The binder, a nanobody, covers a patch where one helical face of the target meets part of its β-sheet. The helical side offers a tryptophan beside small residues, with arginine, lysine and asparagine around it. The strand side adds two more arginines, a serine and a valine. So the surface is mostly positive, with one greasy, aromatic spot in the middle.

The target is a winged helix-turn-helix transcriptional regulator from an Actinomycetes bacterium, a member of a fold family best known for binding DNA. Every structure and binding effect below was computed, and none was observed in an experiment.

Target sequence: MGDPSRLRILELLRGEGELAVGDLVARLGLAQPKVSNHLACLRWCGFVASRREQRAVYYRIPDKRVVDMLGLAHALLEDNEEHVAACCRIEER

Starting binder sequence: EVQLVESGGGLVQAGESLRLSCAASGSISSFDAAGWYRQPPGKQREGVAAIFSEGEIIYAESVKGRFAISKANAKNTVYLQMNSLRPEDTAVYYCKVLYGDDDYWGQGTQVTVSS

Predicted structure:
């Protein structure tokens, strides 16, 4: 989970619930084989699950604990942006 | 619908090598991923190595440089070459593949490394 693109995929799925591979490709601006490889890695580790529906393959985060962890991390960053900036000014003084 | 048959486990001394094999009933070129997990005694199952359809290979940090994953498409077989084995490598090793919407697992093969 150290790859920025893989983290970005997880954030998109957290926010949208479920996305087709084509939507992920469009949003990430990466070549489809690279996006597919990221998704395979995430599936391997258990962070995403796929389902096939007619012409598309959809991805979602199957484990609520992963969704909650990402949500907590996101909330911490939002709450602390002002505090981090203030701390940086204090340290430089 | 995918059947996986593991072989090559056993009891070895520290520093020795083993090669695990996983023969698949389907074409391994059509799998999104194939590789190995292990479960050490009293611990949770952990990833060891995987090879992906686009050619990327990943290893657990604890096995990098000692283990090598490979596949032979003509034999529908995935291999794990385990060198410089240590007692902490003792575990049940499971073959895993991703095909379609499903994960498939082998029954596991015991690897025991004595000091």
């Amino acid at each position: 989970m150290g790859d920025p693109s893989r983290l970005r995929i997880l954030e998109l799925l957290r926010g949208e619930g479920e996305l087709a591979v084509g939507d992920l490709v469009a949003r990430l601006g990466l070549a489809q084989p690279k996006v597919s490889n990221h998704l395979a890695c995430l599936r391997w580790c258990g962070f995403v699950a796929s389902r096939r529906e007619q012409r598309a393959v959809y991805y979602r985060i199957p484990d609520k604990r992963v969704v909650d962890m990402l949500g907590l991390a996101h909330a911490l960053l939002e709450d602390n942006e002002e505090h981090v900036a203030a701390c940086c000014r204090i340290e430089e003084r | 619908e995918v059947q996986l048959v593991e072989s090559g486990g056993g009891l070895v001394q520290a520093g020795e090598s083993l090669r695990l094999s996983c023969a698949a009933s389907g074409s391994i070129s059509s799998f999104d991923a194939a590789g190995w997990y292990r479960q050490p005694p009293g611990k949770q199952r952990e990833g060891v190595a995987a090879i992906f359809s686009e050619g990327e290979i990943i290893y657990a940090e604890s096995v990098k440089g000692r283990f090598a994953i490979s596949k032979a498409n003509a034999k529908n077989t995935v291999y794990l070459q385990m060198n410089s084995l240590r007692p902490e490598d003792t575990a049940v090793y499971y073959c895993k593949v991703l095909y379609g919407d499903d994960d498939y697992w082998g029954q596991g093969t015991q690897v025991t490394v004595s000091s």

In the starting model, the binder's A33 (CDR1), Y37 (framework), A50 and F52 (CDR2), and K96 and L98 (CDR3) all packed against the target's W44. F52 also reached A40 and C41, and L98 also touched R43. Around that core, the binder's D32 formed a salt bridge with the target's R43, E56 paired with R6 and hydrogen-bonded to N37, and E54 packed on N37. In CDR3, D101 hydrogen-bonded to S50 and to the backbone of R52. Each trial below is compared with the best design so far, called the reference.

## Trial 1: G35W and L98W

G35W plus L98W rendered the binder far less potent at binding the target, by prediction, so the reference stayed. G35 (CDR1) had only grazed the target's W44, while L98 (CDR3) packed on R43 and W44. The variant's model gave no trustworthy placement, so its new contacts can't be read. Two large indoles may simply be too bulky here, though the pair can't be separated.

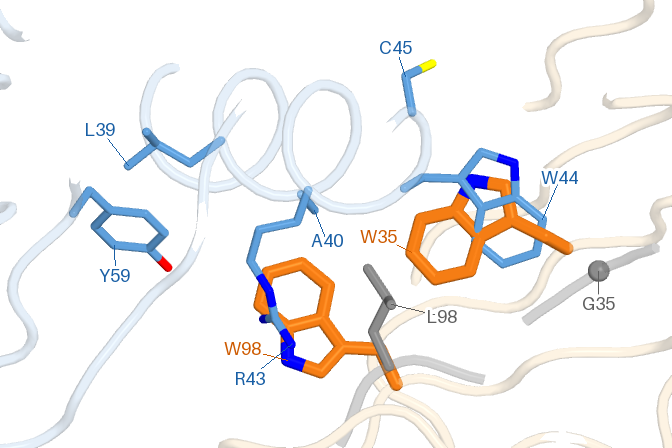
Close-up of G35W and L98W laid onto the earlier design's pose, with the old side chains gray, the new ones orange and target residues including R43 and W44 blue. In every panel, a dashed line is a polar contact in that particular model; some don't hold up in repeat predictions, and the text doesn't count them.

## Trial 2: E54V, L98I and D101Q

Predicted binding of the target after E54V, L98I and D101Q deteriorated badly, and the reference was kept. E54 (CDR2) had packed on the target's N37, L98 on R43 and W44, and D101 had hydrogen-bonded to S50 and R52's backbone. No reliable pose came back. Isoleucine branches closer to the backbone than leucine, which may suit the spot beside W44 less well, but any of the three could be responsible.

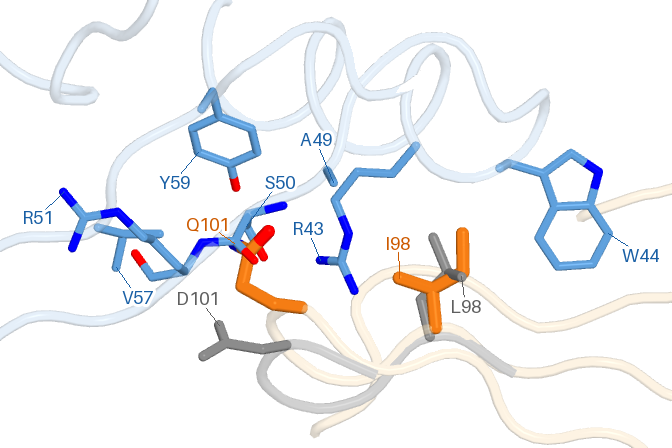
Close-up of L98I and D101Q laid onto the earlier design's pose, near the target's R43, W44, S50 and R51.

## Trial 3: E54L and D101T

Set against the reference, the E54L and D101T variant was predicted to be the superior binder, and it became the new reference. L54 packed on the target's K34 as well as N37. T101 gave up D101's hydrogen bonds but packed on R51, R52 and V57. Elsewhere, D102's backbone hydrogen-bonded to R43 and D103 formed a salt bridge with it, while D32's salt bridge and K96's hydrogen bond to W44's backbone were lost. The added nonpolar packing may have helped, but credit can't be divided.

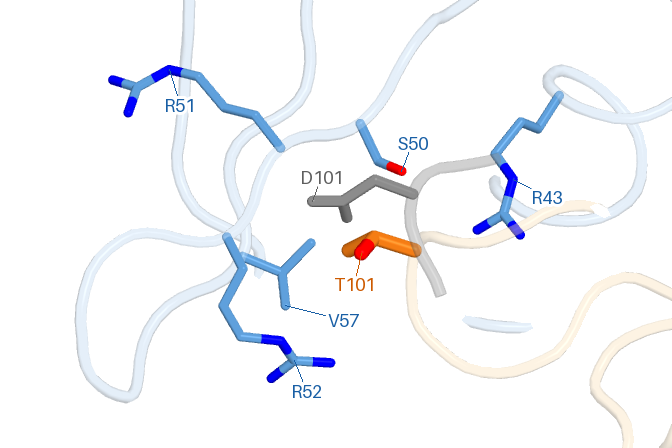
Close-up of D101T beside the target's R51, R52 and V57.

## Trial 4: E56F and L98F

Annotation for the binder: E56F with L98F was predicted to make it bind the target much worse, and the reference stood. E56 (CDR2) had held a salt bridge with the target's R6, and L98 packed on R43 and W44. The new model was too uncertain to read. Phenylalanine at 56 can offer neither a charge nor a side-chain hydrogen bond, which is a plausible part of the cost.

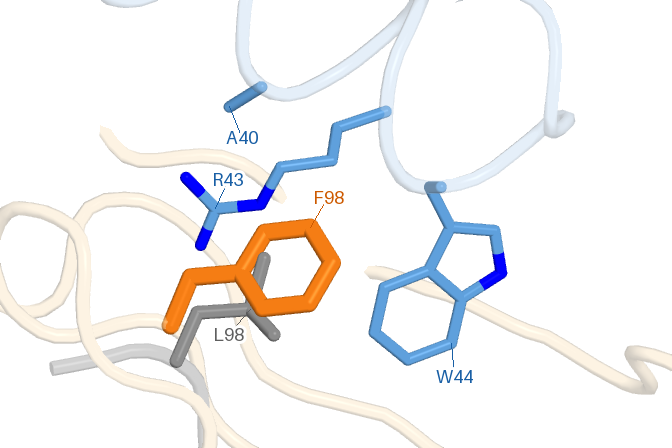
Close-up of L98F near the target's A40, R43 and W44.

## Trial 5: F52Y and Y99V

F52Y plus Y99V rendered the binder far less potent in the prediction, and the reference was unchanged. Y52 (CDR2) kept F52's packing on the target's A40, C41 and W44, and V99 (CDR3) grazed R43 much as Y99 had. The only listed loss was D102's backbone hydrogen bond to R43. That hardly accounts for so large a drop. Tyrosine's extra hydroxyl in a mostly nonpolar spot may have been a burden.

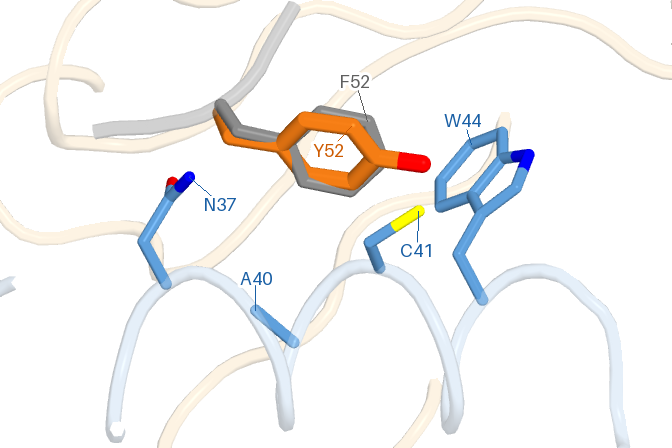
Close-up of F52Y near the target's N37, A40, C41 and W44.

## Trial 6: L54Y and L98V

Computed binding of the target after L54Y and L98V deteriorated sharply, so nothing was carried forward. L54 had packed on the target's K34 and N37, and L98 on R43 and W44. No dependable pose emerged. One mutation adds bulk and the other removes it, so a poorer fit at either position is possible.

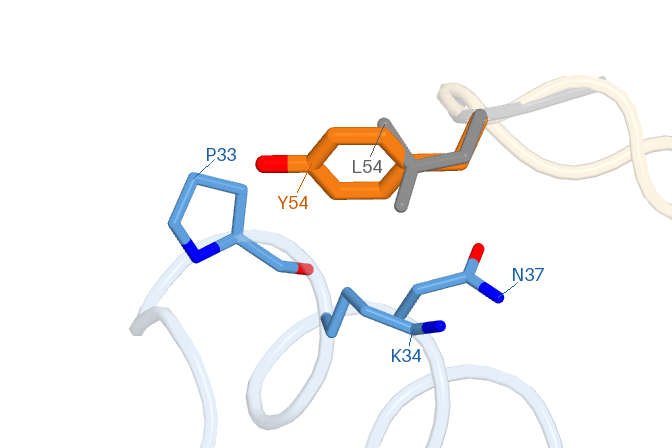
Close-up of L54Y laid onto the earlier design's pose, near the target's P33, K34 and N37.

## Trial 7: I58Q, Y99I and T101I

Against the reference, the I58Q, Y99I and T101I variant was predicted to be inferior, plainly though not drastically, and the reference stayed. Q58 (CDR2) only brushed the target's R6, C41 and C45, where I58 had brushed W44 and C45. I99 lost Y99's light touch on R43. I101 packed on S50, R52 and V57 but no longer on R51, and D102's backbone hydrogen bond to R43 went too. Thinner contact with the arginines is a reasonable guess at the cause.

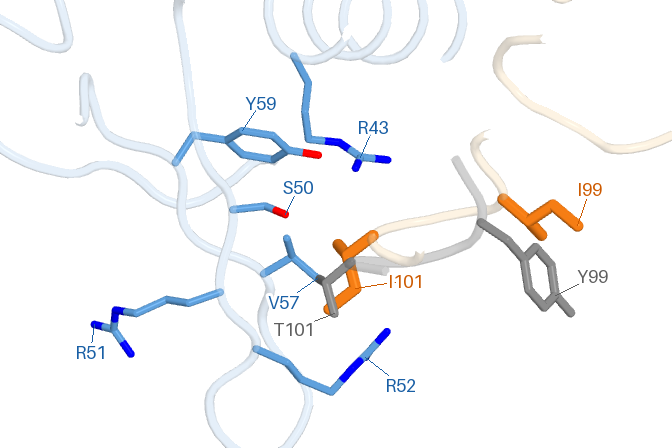
Close-up of Y99I and T101I near the target's R43, S50, R51, R52 and V57.

## Trial 8: A50T, F52K and G100S

Annotation for the binder: A50T, F52K and G100S together were predicted to make it bind the target far worse, and the reference held. A50 had packed on the target's W44, F52 on A40, C41 and W44, and G100 (CDR3) had made a backbone hydrogen bond to R43. The variant had no trustworthy pose. Lysine puts a positive charge where an aromatic ring had packed, which probably suits this spot poorly.

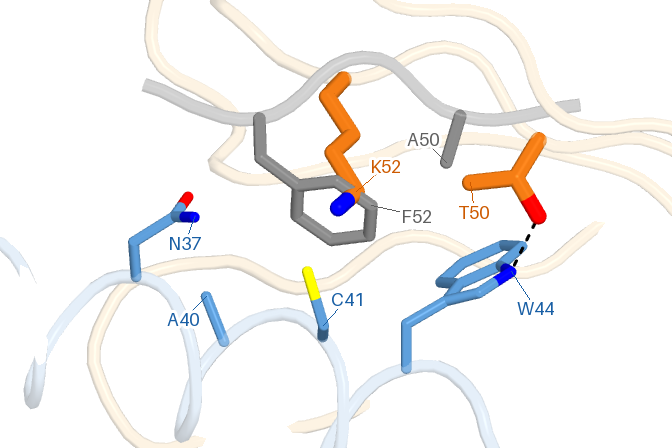
Close-up of A50T and F52K near the target's N37, A40, C41 and W44.

## Trial 9: E56N, I58L and G100D

E56N, I58L and G100D rendered the binder more potent in the prediction, and this variant became the reference. N56 swapped the salt bridge with the target's R6 for a hydrogen bond to N37. L58 grazed W44 and C45 just as I58 had. D100 kept the backbone hydrogen bond to R43 and added a salt bridge with R52, and D32 regained its salt bridge with R43. The new negative charge beside R52 is the likeliest contributor, but it wasn't isolated.

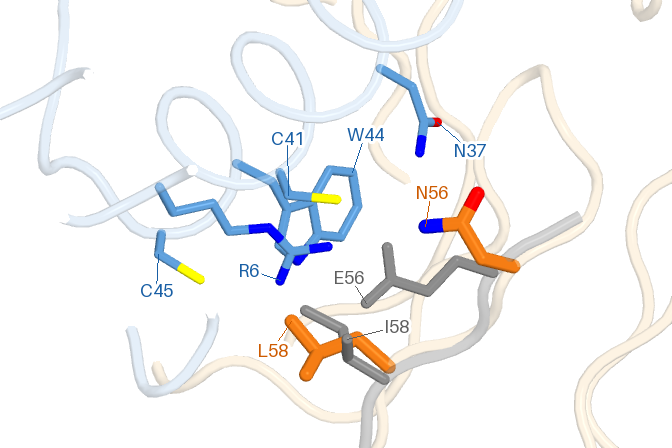
Close-up of E56N and I58L near the target's R6, N37, W44 and C45.

## Trial 10: A33V and G35F

Predicted binding of the target after A33V and G35F deteriorated heavily, and the reference remained. A33 (CDR1) had packed on the target's W44, and G35 had lightly touched it. No pose could be trusted afterwards. Both mutations add bulk near that tryptophan, and there may be little room for it.

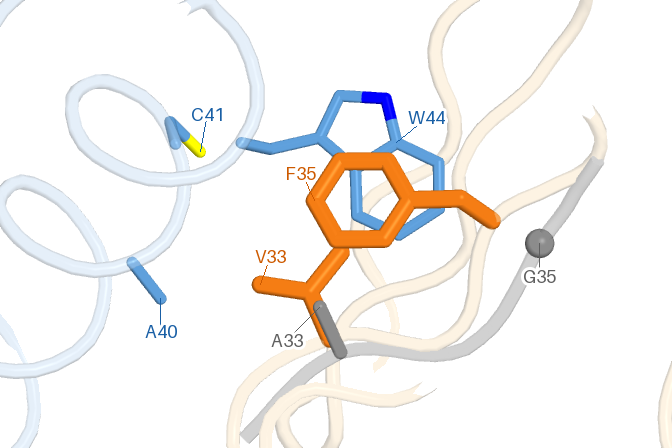
Close-up of A33V and G35F laid onto the earlier design's pose, near the target's A40, C41 and W44.

## Trial 11: D32H, L98Y and T101S

Set against the reference, the D32H, L98Y and T101S variant was predicted to bind about equally well, so it was not carried forward. H32 lost the salt bridge with the target's R43. Y98 gave up W44 but packed on A40 and R43 and hydrogen-bonded to S50 and Y59. S101 packed only on V57, with a backbone hydrogen bond to S50. S53 gained a hydrogen bond to N37, while Y37's bond to W44's backbone and the backbone bonds of D100 and D102 to R43 disappeared. Gains and losses seem to have roughly cancelled.

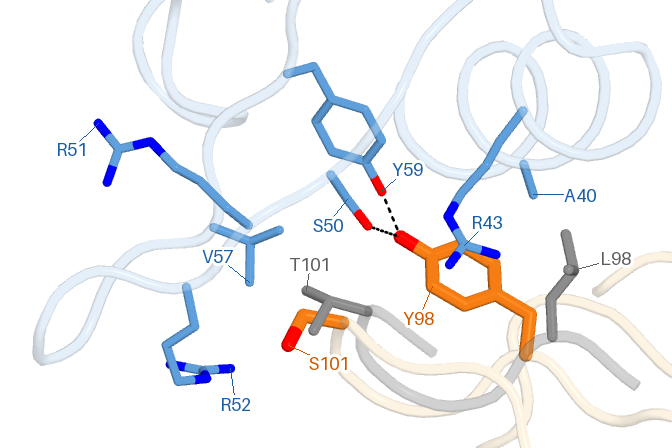
Close-up of L98Y and T101S near the target's A40, R43, S50, V57 and Y59.

## Trial 12: A50I, K96G and Y99I

Annotation for the binder: A50I, K96G and Y99I were predicted to make it bind the target much worse, and the reference stayed. A50 and K96 had both packed on the target's W44, and Y99 had skimmed R43. The resulting model was not reliable enough to show new contacts. Glycine has no side chain to replace lysine's packing, and isoleucine adds bulk at 50. Either could hurt.

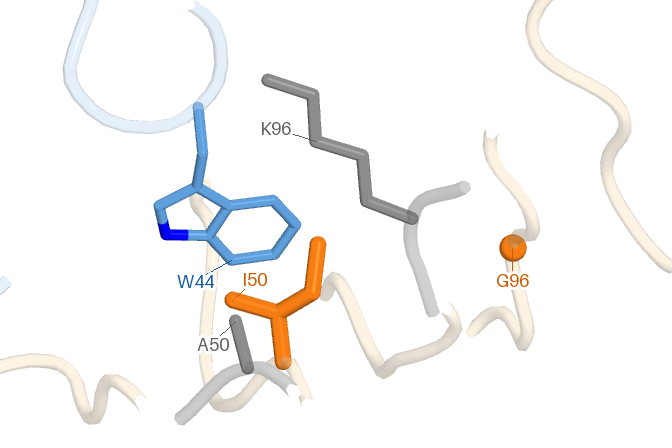
Close-up of A50I and K96G around the target's W44.

## Trial 13: L54T and K96N

L54T plus K96N rendered the binder far less potent, according to the model, and the reference was retained. L54 had packed on the target's N37, and K96 on W44. No clear pose was found. Both replacements are shorter, and threonine is also more polar than leucine, so lost packing is a fair inference.

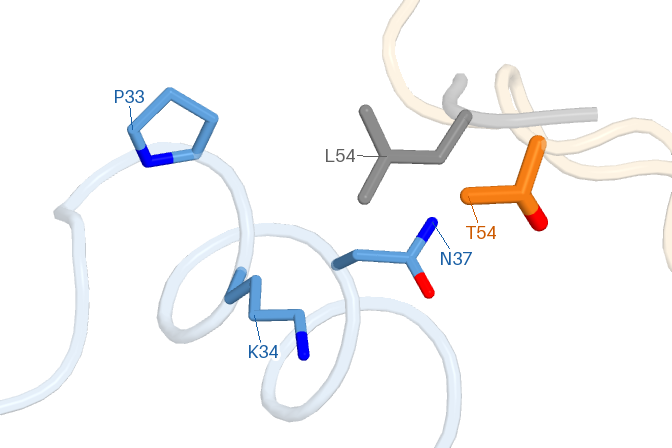
Close-up of L54T near the target's P33, K34 and N37.

## Trial 14: L98M, D100S and D103R

Modelled binding of the target after L98M, D100S and D103R deteriorated greatly, leaving the reference in place. M98 still packed on the target's R43 and W44, and added A40. S100 kept the backbone hydrogen bond to R43 but replaced the salt bridge with R52 by a hydrogen bond. R103 lost D103's salt bridge with R43 and had no steady contact. Putting a positive charge near the target's arginines is a likely problem.

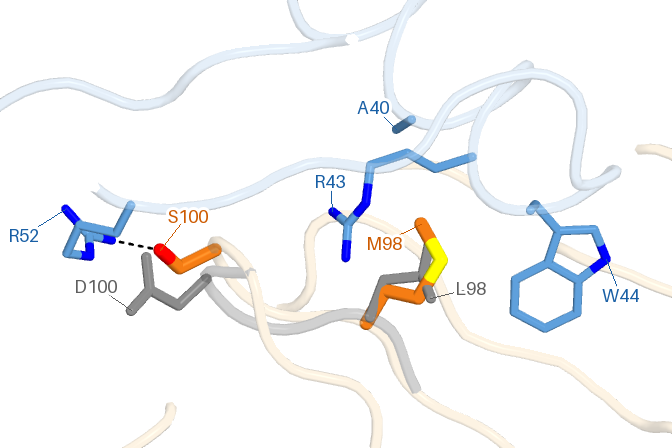
Close-up of L98M and D100S near the target's A40, R43, W44 and R52.

## Trial 15: A34L and S53A

Against the reference, the A34L and S53A variant was predicted to be superior, and it took over as the reference. L34 (CDR1) touched the target's W44 as lightly as A34 had, and A53 (CDR2) did the same with N37. D32's salt bridge with R43 was lost. The contacts don't explain the gain.

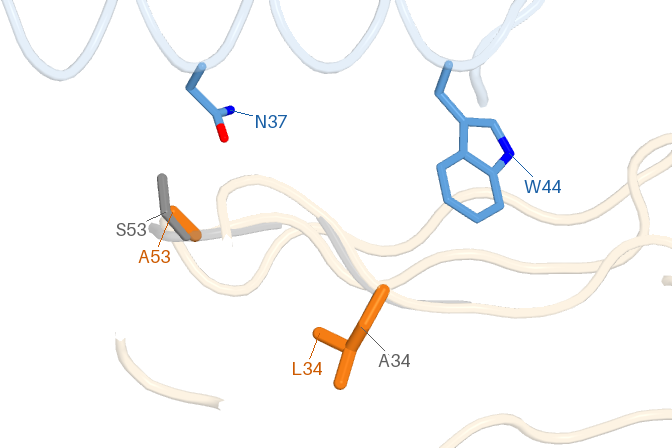
Close-up of A34L and S53A near the target's N37 and W44.

## Trial 16: D32W, L34W and L54F

Annotation for the binder: D32W, L34W and L54F were predicted to make it bind the target far worse, so the reference stayed. W32 packed on the target's S36, where D32 had only brushed A40 and R43. W34 still grazed W44. F54 packed on P33 and N37 but lost K34, while T101 gained a backbone hydrogen bond to S50. The contacts alone don't explain the size of the drop, though three bulky aromatics may be hard to accommodate.

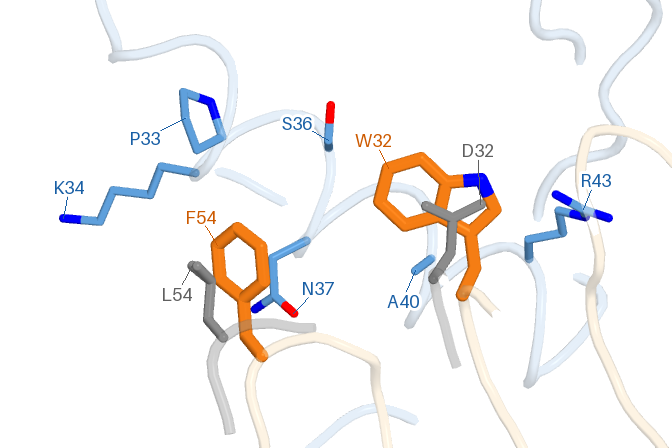
Close-up of D32W and L54F near the target's P33, K34, S36 and N37.

## Trial 17: A53V and T101F

A53V with T101F rendered the binder much less potent in the prediction, and the reference was kept. V53 touched the target's N37 as slightly as A53 had. F101 packed on V57 and Y59 but lost R51 and R52, L54 lost K34, and D100 lost its backbone hydrogen bond to R43. Phenylalanine may be too large for threonine's place.

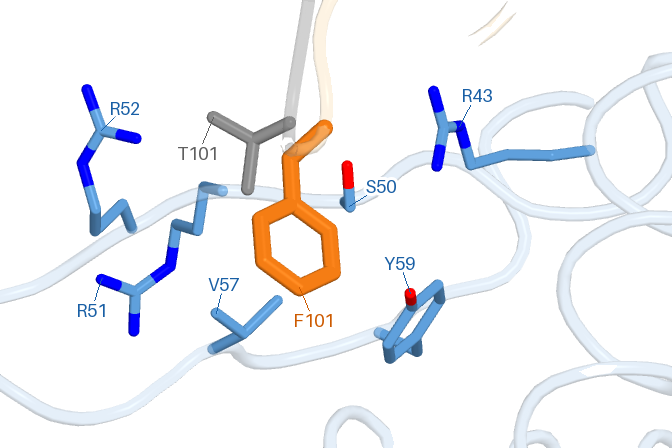
Close-up of T101F near the target's R51, R52, V57 and Y59.

## Trial 18: L54H and L98W

Expected binding of the target after L54H and L98W deteriorated strongly, and the reference was unchanged. L54 had packed on the target's K34 and N37, and L98 on R43 and W44. The model offered no credible pose. Histidine is more polar than leucine and tryptophan much larger, so both may fit poorly.

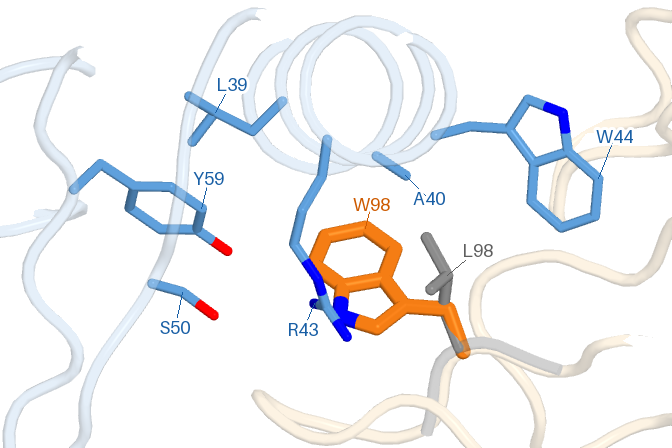
Close-up of L98W laid onto the earlier design's pose, near the target's A40, R43, W44 and Y59.

## Trial 19: F52Y, L54I and D103P

Set against the reference, the F52Y, L54I and D103P variant was predicted to be far inferior, and the reference stood. Y52 kept its packing on the target's A40, C41 and W44, but I54 lost K34 and P103 lost the salt bridge with R43. N56's hydrogen bond to N37 and D102's backbone bond to R43 also went. D32's salt bridge, K96's bond to W44's backbone and a backbone bond from T101 to S50 appeared. Proline can't replace aspartate's charge, which may be part of the cost.

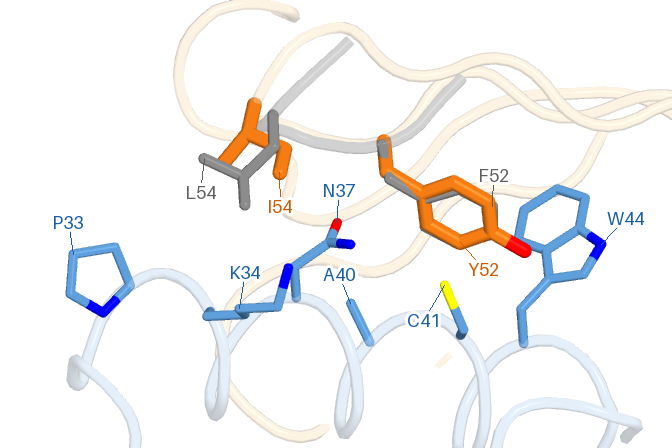
Close-up of F52Y and L54I near the target's K34, N37, A40, C41 and W44.

## The best design

The variant from trial 15 finished as the best, with binding predicted to be far better than the starting design's. It carries A34L, S53A, E54L, E56N, I58L, G100D and D101T.

Final binder sequence: EVQLVESGGGLVQAGESLRLSCAASGSISSFDALGWYRQPPGKQREGVAAIFALGNILYAESVKGRFAISKANAKNTVYLQMNSLRPEDTAVYYCKVLYDTDDYWGQGTQVTVSS

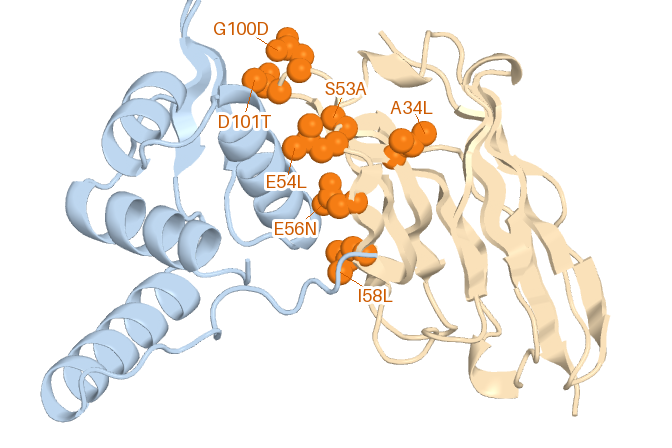
The whole final complex, with the target pale blue, the binder pale orange and the side chains that differ from the start shown as orange spheres.

## What this target wants from a binder

Every trial combined mutations, so these are leanings in the predictions, not isolated effects.

The centre is the target's W44. The predictions favor small residues facing it at A33 and A50, with G35 left small too, since every bulkier replacement there sat in a losing variant. F52 should stay a plain aromatic: tyrosine lost twice and lysine once, always in company. L98 looks demanding, as tryptophan, isoleucine, phenylalanine, valine and methionine all appeared in losing sets, and only tyrosine came out level. K96 is best kept, since glycine and asparagine both came with losses.

At the edge near K34 and N37, leucine is favored at 54. Valine, isoleucine, threonine, histidine, phenylalanine and tyrosine all featured in losing variants. Asparagine at 56 suits N37 and came with a gain, despite giving up the salt bridge with R6.

Along the arginines, the predictions favor negative charge at D100, facing R52, and at D103, facing R43. T101 works as a compact residue beside R51, R52 and V57. Serine there came out level, while isoleucine and phenylalanine came with losses. D32's salt bridge came and went without tracking the outcome, so it seems less essential.

What to avoid, then, is extra bulk against W44, positive charge facing the arginines, and polar or poorly shaped replacements for the leucines at 54 and 98. The benefit of A34L and S53A remains unexplained by contacts, and is worth testing one mutation at a time.